# Substitutions in a minibinder against ribosomal protein L5

The target was bacterial 50S ribosomal protein L5.

Target sequence: MRDEIMRNIDRVVVNVGVGTFRKNAGFEDKILPYISDTIAVITGQRPAPVPAKASIAEFKVRKGDIVGLKATLRGRRMSDFLMKLVNVVLPRLRDFRGMPLTAVDSTGNLNVGLGTQAVFPEVDMDKSVVEFGLQVTAVAKHKDRDKMIEIYRKLGVPLQM

Starting binder sequence: DEDDDILEVRVWMENVYELLEEKYGEDNIPDKDEFIAGLPNNSDELVKAFKEKVKELIKEAEQ

Predicted structure:
Amino acid sequence: MRDEIMRNIDRVVVNVGVGTFRKNAGFEDKILPYISDTIAVITGQRPAPVPAKASIAEFKVRKGDIVGLKATLRGRRMSDFLMKLVNVVLPRLRDFRGMPLTAVDSTGNLNVGLGTQAVFPEVDMDKSVVEFGLQVTAVAKHKDRDKMIEIYRKLGVPLQM
Amino acid sequence: DEDDDILEVRVWMENVYELLEEKYGEDNIPDKDEFIAGLPNNSDELVKAFKEKVKELIKEAEQ
Repeated sequence: MRDEIMRNIDRVVVNVGVGTFRKNAGFEDKILPYISDTIAVITGQRPAPVPAKASIAEFKVRKGDIVGLKATLRGRRMSDFLMKLVNVVLPRLRDFRGMPLTAVDSTGNLNVGLGTQAVFPEVDMDKSVVEFGLQVTAVAKHKDRDKMIEIYRKLGVPLQM
Repeated sequence: DEDDDILEVRVWMENVYELLEEKYGEDNIPDKDEFIAGLPNNSDELVKAFKEKVKELIKEAEQ
């Protein structure tokens, strides 16, 4: 499993949107540190800020404002995270009916949305400051969607038929 | 490179979609996959096209 990941997956990006928390009291001194620490526990790596690429006046977001936190995983941290995702996290999802093939985009990348950090065994929700969702992207080494679908199935990703 | 730039934009797009969901409700906006479908594979064009789609969605949602 680890060798197959290393052969075919370039990196994994774990992203958490934080824009929805910007209005909350303690955003900078409580919420961001909590989310950052939680990502670090889950991935083994501290995240970097994700700046807005354009202004969106309706959300009072200016270009450059922090709207997310992301960790880009490579090597051992990548393979460890993917093995946990596929073998522990995905099988335990309460409403999980498998992943649609649209989760694999035209370039072969796999996109997984998780509604809460609670799906990870390392997370203690009794100590949580906020509940947040995560978006996970496995970046394929091969720009061939059909090839990557077969590889994801071989890794145990529960893609629908 | 361009692949890294596109990925960075798509991460930002995910974060903006969450803002749309929070403000308007999941049932009142297009599904995420439908909303981002058919957008360009050039990072500058992707930002522009996505911003226009967001503007159109907000206009429709607030009418």

All structures and effects on binding described here were computed rather than measured.

## 1. Leu7Trp/Val9Trp/Trp12Leu/Glu18His

In binder helix 1, Leu7 and Val9 only grazed the target, Trp12 lay against target Ala52, Lys53 and Ala54, and Glu18 hydrogen-bonded to target Gln135. As a result of these substitutions, predicted affinity decreased sharply. The candidate could not be placed reliably on the target, leaving no contacts to explain the loss. The starting sequence remained the working design.

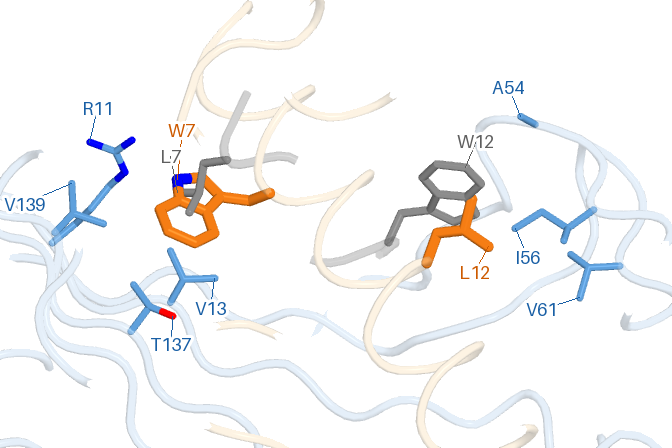
Trp12Leu and Leu7Trp, with old side chains in gray, new ones in orange, and target residues including Val13, Ala54, Ile56 and Thr137 in blue. Here and below, any dashes link polar atoms that lie close in one sampled model; the text goes by what most predictions agree on, which may be fewer bonds.

## 2. Ile6Thr

Binder Ile6, in helix 1, had no persistent target contact. For binding, Ile6Thr was predicted to be neutral, and it was not retained. Threonine also found no partner, suggesting that this position lay outside the interface.

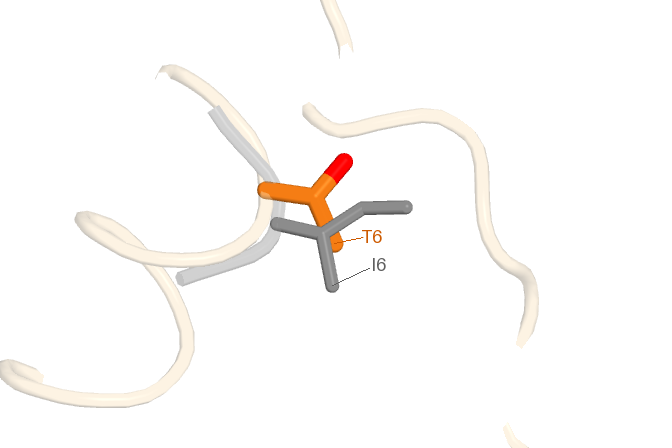
Ile6Thr, with no target residue near enough to be drawn.

## 3. Asp4Thr/Asp5Glu/Leu7Ile/Val11Ile

In helix 1, Asp4 formed a salt bridge with target Arg11, and Val11 met target Asn15 and Val50. Leu7 made marginal contact and Asp5 nothing lasting. The binding outlook was likely negative, and the candidate was dropped. Both isoleucines added packing, but Thr4 kept only a hydrogen bond to Arg11. Binder Asn15 lost its hydrogen bond, and binder Leu19 left target Gly19 and Thr20. These losses may have outweighed the gains.

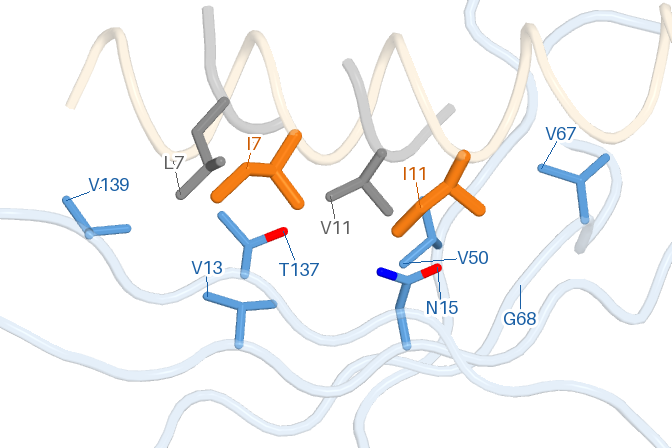
Val11Ile and Leu7Ile beside target Val13, Asn15, Val50, Val67 and Thr137.

## 4. Asp3Tyr/Leu19Asn/Ile58Arg

In helix 1, Asp3 paired with target Lys143, and Leu19 rested on target Gly19, Thr20 and Phe59. Ile58, in helix 3, touched target Glu58. This variant's predicted affinity sank far below that of the working design, which was kept. No dependable binding mode emerged, possibly because two hydrophobic contact residues had become polar.

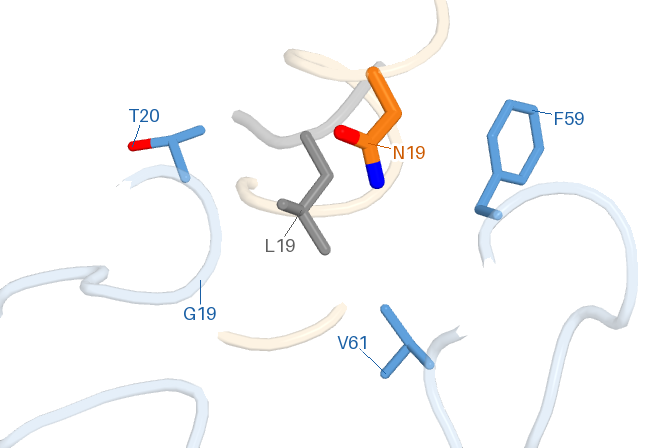
Leu19Asn near target Gly19, Thr20, Phe59 and Val61.

## 5. Ile58Arg

Binder Ile58, which lay against target Glu58, was next replaced alone. Ile58Arg sent modelled binding far down and was rejected. Arginine kept the contact and added a salt bridge to Glu58, so the contacts did not explain the loss. The site may have needed a hydrophobic side chain more than an ion pair.

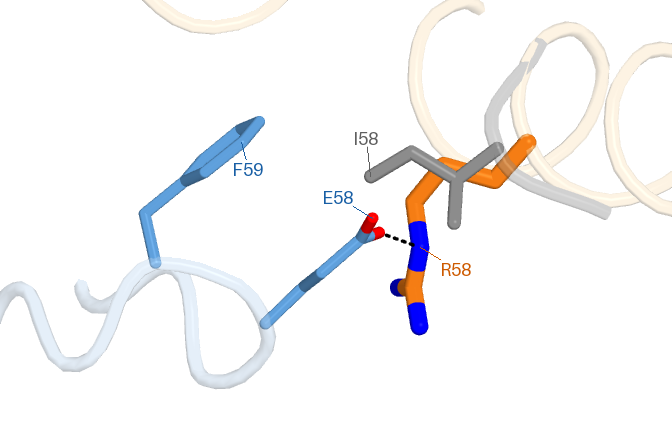
Ile58Arg beside target Glu58 and Phe59.

## 6. Asp4Thr

Binder Asp4 formed a salt bridge with target Arg11. After Asp4Thr, predicted affinity held, and the working design was unchanged. Threonine only brushed Arg11, which suggested that this salt bridge contributed little and that Asp4Thr alone did not account for candidate 3.

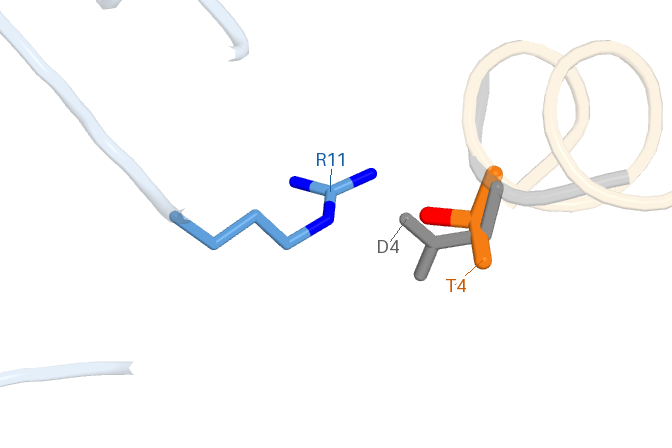
Asp4Thr beside target Arg11.

## 7. Asp3Tyr/Asn15Arg/Glu18Tyr/Val54Met

Binder Asn15, in helix 1, hydrogen-bonded to target Asn15 and touched target Gly17 and Val67. Asp3 and Glu18 engaged target Lys143 and Gln135, respectively, while Val54 in helix 3 grazed target Ile56. For binding, the set was predicted to be strongly detrimental and was discarded.

The binder shifted. Tyr3 and Met54 gained packing and Arg15 bonded to the backbone of target Gly19, but Tyr18 had no stable partner, and binder Leu19 and Glu22 left target Thr20. Arginine may have been too large for its site, although its effect was not isolated.

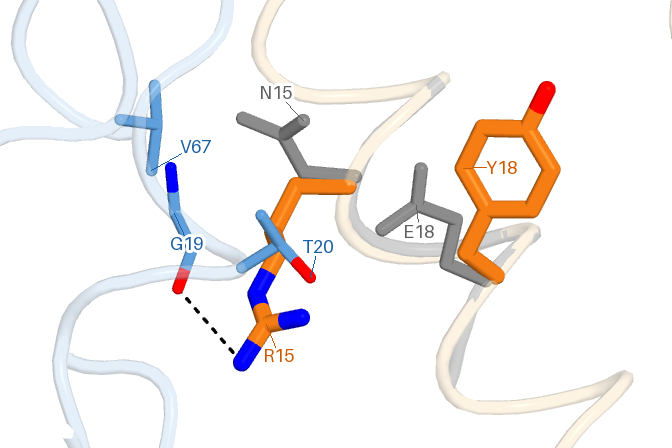
Asn15Arg and Glu18Tyr near target Gly19, Thr20 and Val67, with the old binder overlaid on the new pose.

## 8. Leu7Met/Glu8Leu/Glu22Arg

Along helix 1, Leu7 made glancing contacts, Glu8 paired with target Lys53, and Glu22 touched target Thr20 and paired with target Lys23. The computed binding outlook was negative, and the set was not adopted. Met7 met target Val13, Leu8 met target Val50, Lys53 and Lys70, and Arg22 stayed on Thr20. This packing apparently failed to make up for the lost salt bridges.

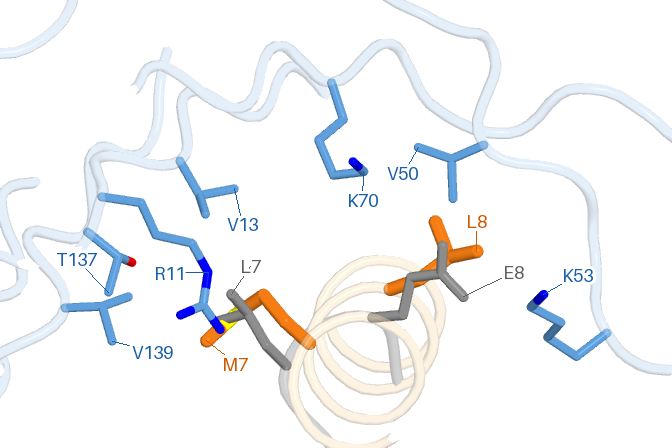
Glu8Leu and Leu7Met near target Val13, Val50, Lys53 and Lys70.

## 9. Trp12Tyr

Binder Trp12 covered target Ala52, Lys53 and Ala54. The Trp12Tyr variant's expected affinity fell below that of the working design, so tryptophan stayed. Tyrosine exchanged Ala54 for target Val67, and binder Lys51 lost its hydrogen bond to the backbone of target Ser55. The smaller, hydroxyl-bearing ring may have fitted this loop less well.

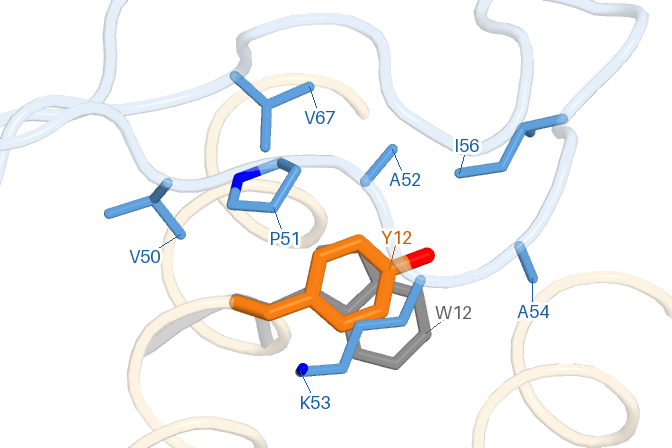
Trp12Tyr among target Ala52, Lys53, Ala54 and Val67.

## 10. Asp3Ile/Asn15Thr/Ala61Gln

Binder Asp3 paired with target Lys143, and binder Asn15 contacted target Asn15, Gly17 and Val67. Ala61, in helix 3, had no regular partner. With these substitutions, predicted binding went up, and the candidate became the working design.

In a shifted pose, Ile3 rested on target Val139, while Thr15 touched target Gly19 and Val67 and hydrogen-bonded to the latter's backbone. Gln61 remained free. Binder Leu7 settled onto target Val13 and Thr137, and binder Asp1 paired with target Arg11. Better coverage of the target's strands plausibly helped, but no single substitution could be credited.

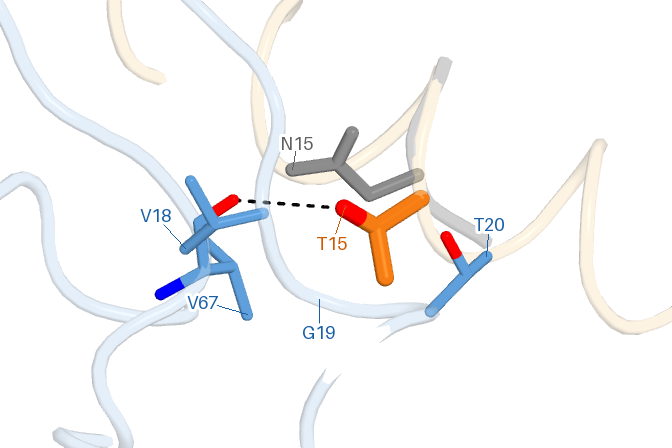
Asn15Thr near target Val18, Gly19, Thr20 and Val67, with the old binder overlaid on the new pose.

## 11. Glu18Arg/Glu22Asp/Ile58Leu

Binder Glu18 now touched target Thr20, Glu22 paired with target Lys23, and Ile58 met target Glu58. Following these substitutions, computed affinity held, and none was kept. Each replacement preserved its predecessor's contact, suggesting that a shorter acid sufficed at position 22 and another aliphatic residue at 58.

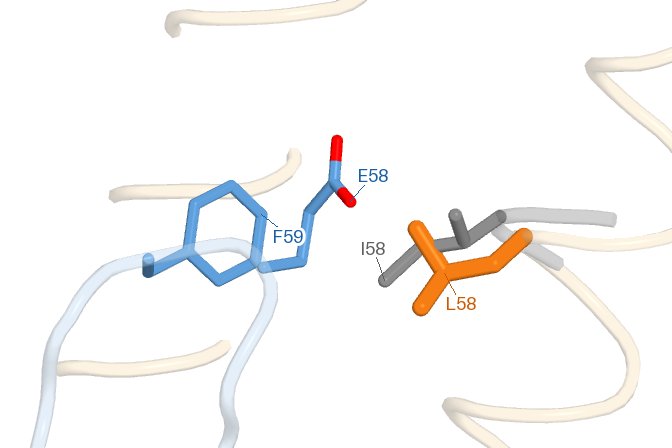
Ile58Leu beside target Glu58 and Phe59.

## 12. Glu8Asp/Trp12Phe/Thr15Ser

Binder Glu8 bridged target Lys53 and Lys70, and Thr15 met target Gly19 and Val67. Trp12 covered target Ala52 to Ala54 and Ile56, hydrogen-bonding to the Ala54 backbone. For binding, the set was modelled as neutral and was not carried forward.

Asp8 kept only the Lys70 salt bridge, and Phe12 preserved the packing without the hydrogen bond. Ser15 bonded to the backbone of target Val18, Gly19 and Val67, perhaps offsetting those losses.

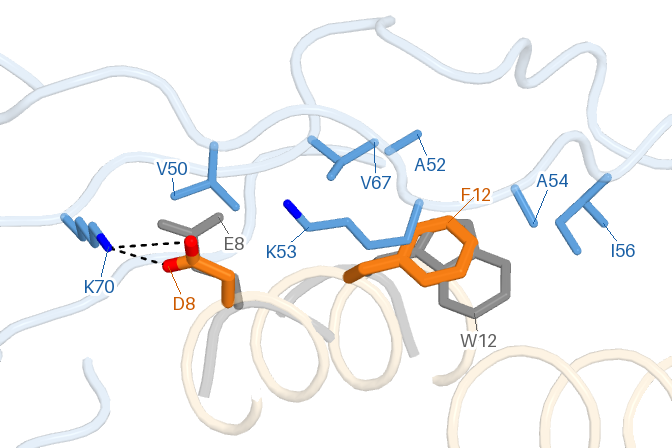
Trp12Phe and Glu8Asp near target Val50, Lys53, Ala54, Ile56 and Lys70.

## 13. Glu8Ala/Trp12Phe/Lys51Arg

Binder Glu8 paired with target Lys53 and Lys70, Trp12 lay around target Ala54, and Lys51 in helix 3 bonded to the target Ser55 backbone. The predicted binding outlook was negative, and the working design stood. Arg51 kept the bond and Phe12 packed as in candidate 12, but Ala8 scarcely reached the target. Loss of the acid was the likeliest cause, though it was not tested alone.

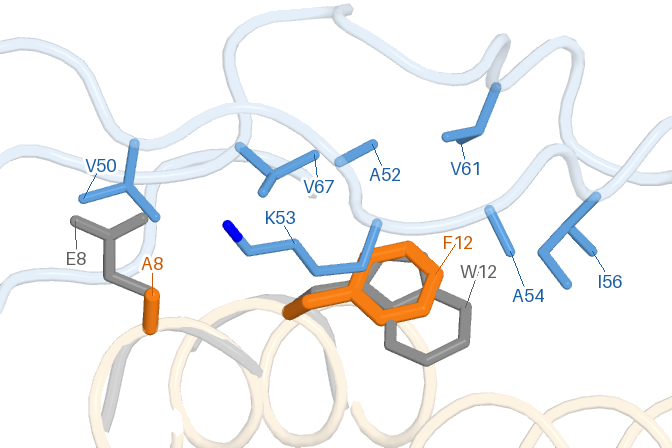
Trp12Phe and Glu8Ala near target Val50, Lys53, Ala54 and Ile56.

## 14. Leu19Ile

Binder Leu19 leaned on target Phe59. The Leu19Ile variant's modelled affinity dropped below that of the working design, so leucine stayed. Isoleucine still touched Phe59 and contacts were gained elsewhere, leaving the decline unexplained. Its β-branched shape may have suited this helical site less well.

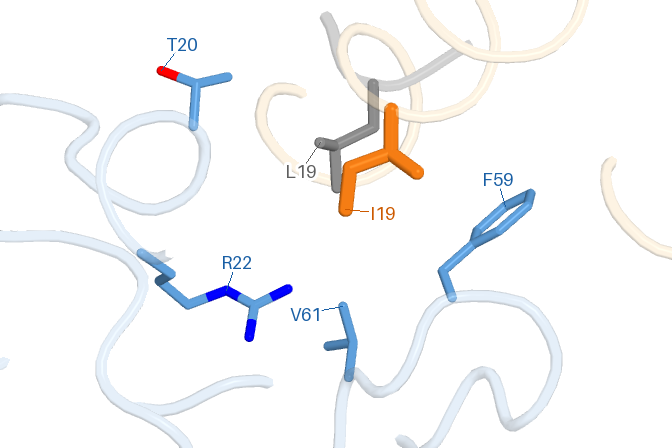
Leu19Ile near target Thr20, Arg22, Phe59 and Val61.

## 15. Leu7Asn/Glu8Ile/Val11Leu

Binder Leu7 lay on target Val13 and Thr137, Glu8 bridged target Lys53 and Lys70, and Val11 sat against target Asn15, Val50 and Val67. These substitutions took predicted binding steeply down and were rejected. The complex could not be modelled with confidence. Lost hydrophobic contact, lost charge pairing or crowding at position 11 could each have contributed.

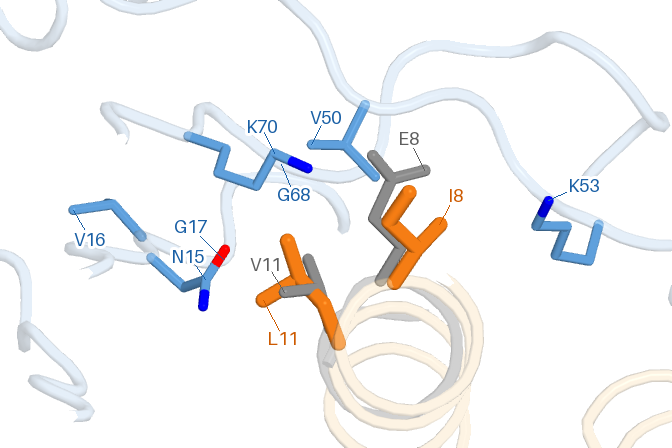
Val11Leu and Glu8Ile near target Asn15, Val50, Lys53 and Lys70.

## 16. Leu20Met

Binder Leu20, in helix 1, touched target Phe59. As a result of Leu20Met, predicted affinity increased, and the substitution joined the working design. Methionine kept the contact, while binder Val16, Tyr24 and Ile58 also closed onto Phe59. The flexible, unbranched side chain probably let its neighbors fit more snugly around the ring.

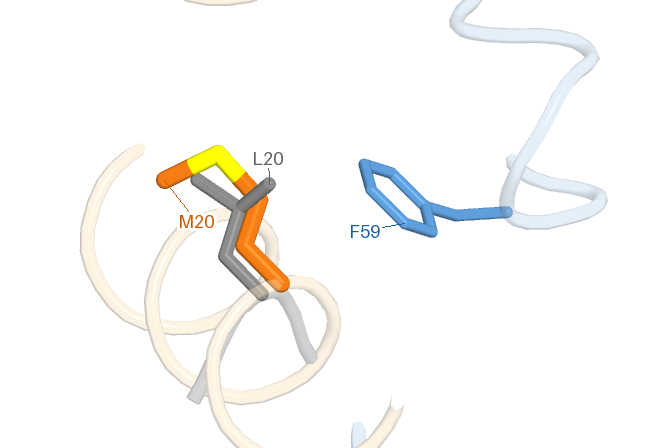
Leu20Met beside target Phe59.

## 17. Leu7Ile/Glu18Asp/Leu46Arg

Binder Leu7 contacted target Val13 and Thr137, Glu18 touched target Thr20, and Leu46 in helix 3 had no lasting partner. For binding, the set was predicted to be neutral and was left out. Ile7 also reached target Asn15, Asp18 stayed on Thr20, and Arg46 remained free. Some packing elsewhere lapsed, apparently at little net cost.

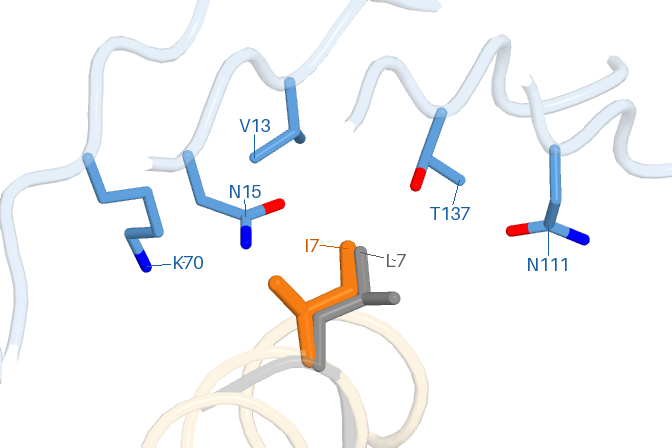
Leu7Ile near target Val13, Asn15 and Thr137.

## 18. Asp4Glu/Arg10Asn/Thr15Asn/Val16Ile

In helix 1, Asp4 paired with target Arg11, Thr15 met target Gly19 and Val67, and Val16 touched target Ile56 and Phe59. Arg10 made no sustained contact. The computed binding outlook was positive, and this candidate became the working design.

Glu4 formed salt bridges with target Arg11 and Lys70, touched target Val13 and hydrogen-bonded to target Thr72. Ile16 additionally reached target Val61. Binder Asn15 kept the packing but not the backbone bond, and Asn10 stayed free. The larger side chains at 4 and 16 plausibly supplied the gain, although neither was tested alone.

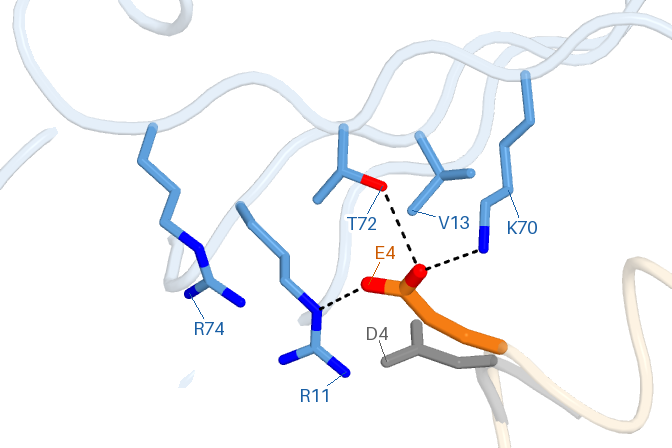
Asp4Glu among target Arg11, Val13, Lys70, Thr72 and Arg74.

## The resulting design and the target's preferences

Candidate 18 was the best overall, with predicted binding far better than that of the starting design. It carried Asp3Ile/Asp4Glu/Arg10Asn/Val16Ile/Leu20Met/Ala61Gln, position 15 having returned to asparagine.

Final binder sequence: DEIEDILEVNVWMENIYELMEEKYGEDNIPDKDEFIAGLPNNSDELVKAFKEKVKELIKEQEQ

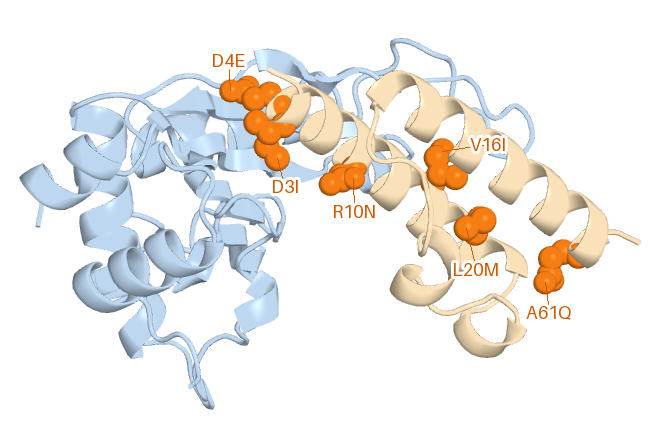
The final complex, with the target in pale blue, the binder in pale orange and side chains that differ from the start as orange spheres.

The predictions favored an interface carried mainly by helix 1, with aliphatic residues at binder positions 3, 7 and 11 against the target's strands and tryptophan at 12 beside target Ala52 to Ile56. They also favored a hydrophobic enclosure for target Phe59, including binder Ile16, Leu19, Met20, Tyr24 and Ile58. Acids at binder positions 4, 8 and 22 complemented the target's basic residues, with glutamate reaching more partners than aspartate at 4. Position 15 accommodated small polar residues (asparagine, threonine or serine) near target Gly19 and Val67.

The predictions disfavored tyrosine at binder position 12, isoleucine at 19 and especially arginine at 58, each tested alone. Combined substitutions argued less directly against removing the acid at 8, enlarging Val11, losing the aromatic ring at 12 or placing arginine at 15.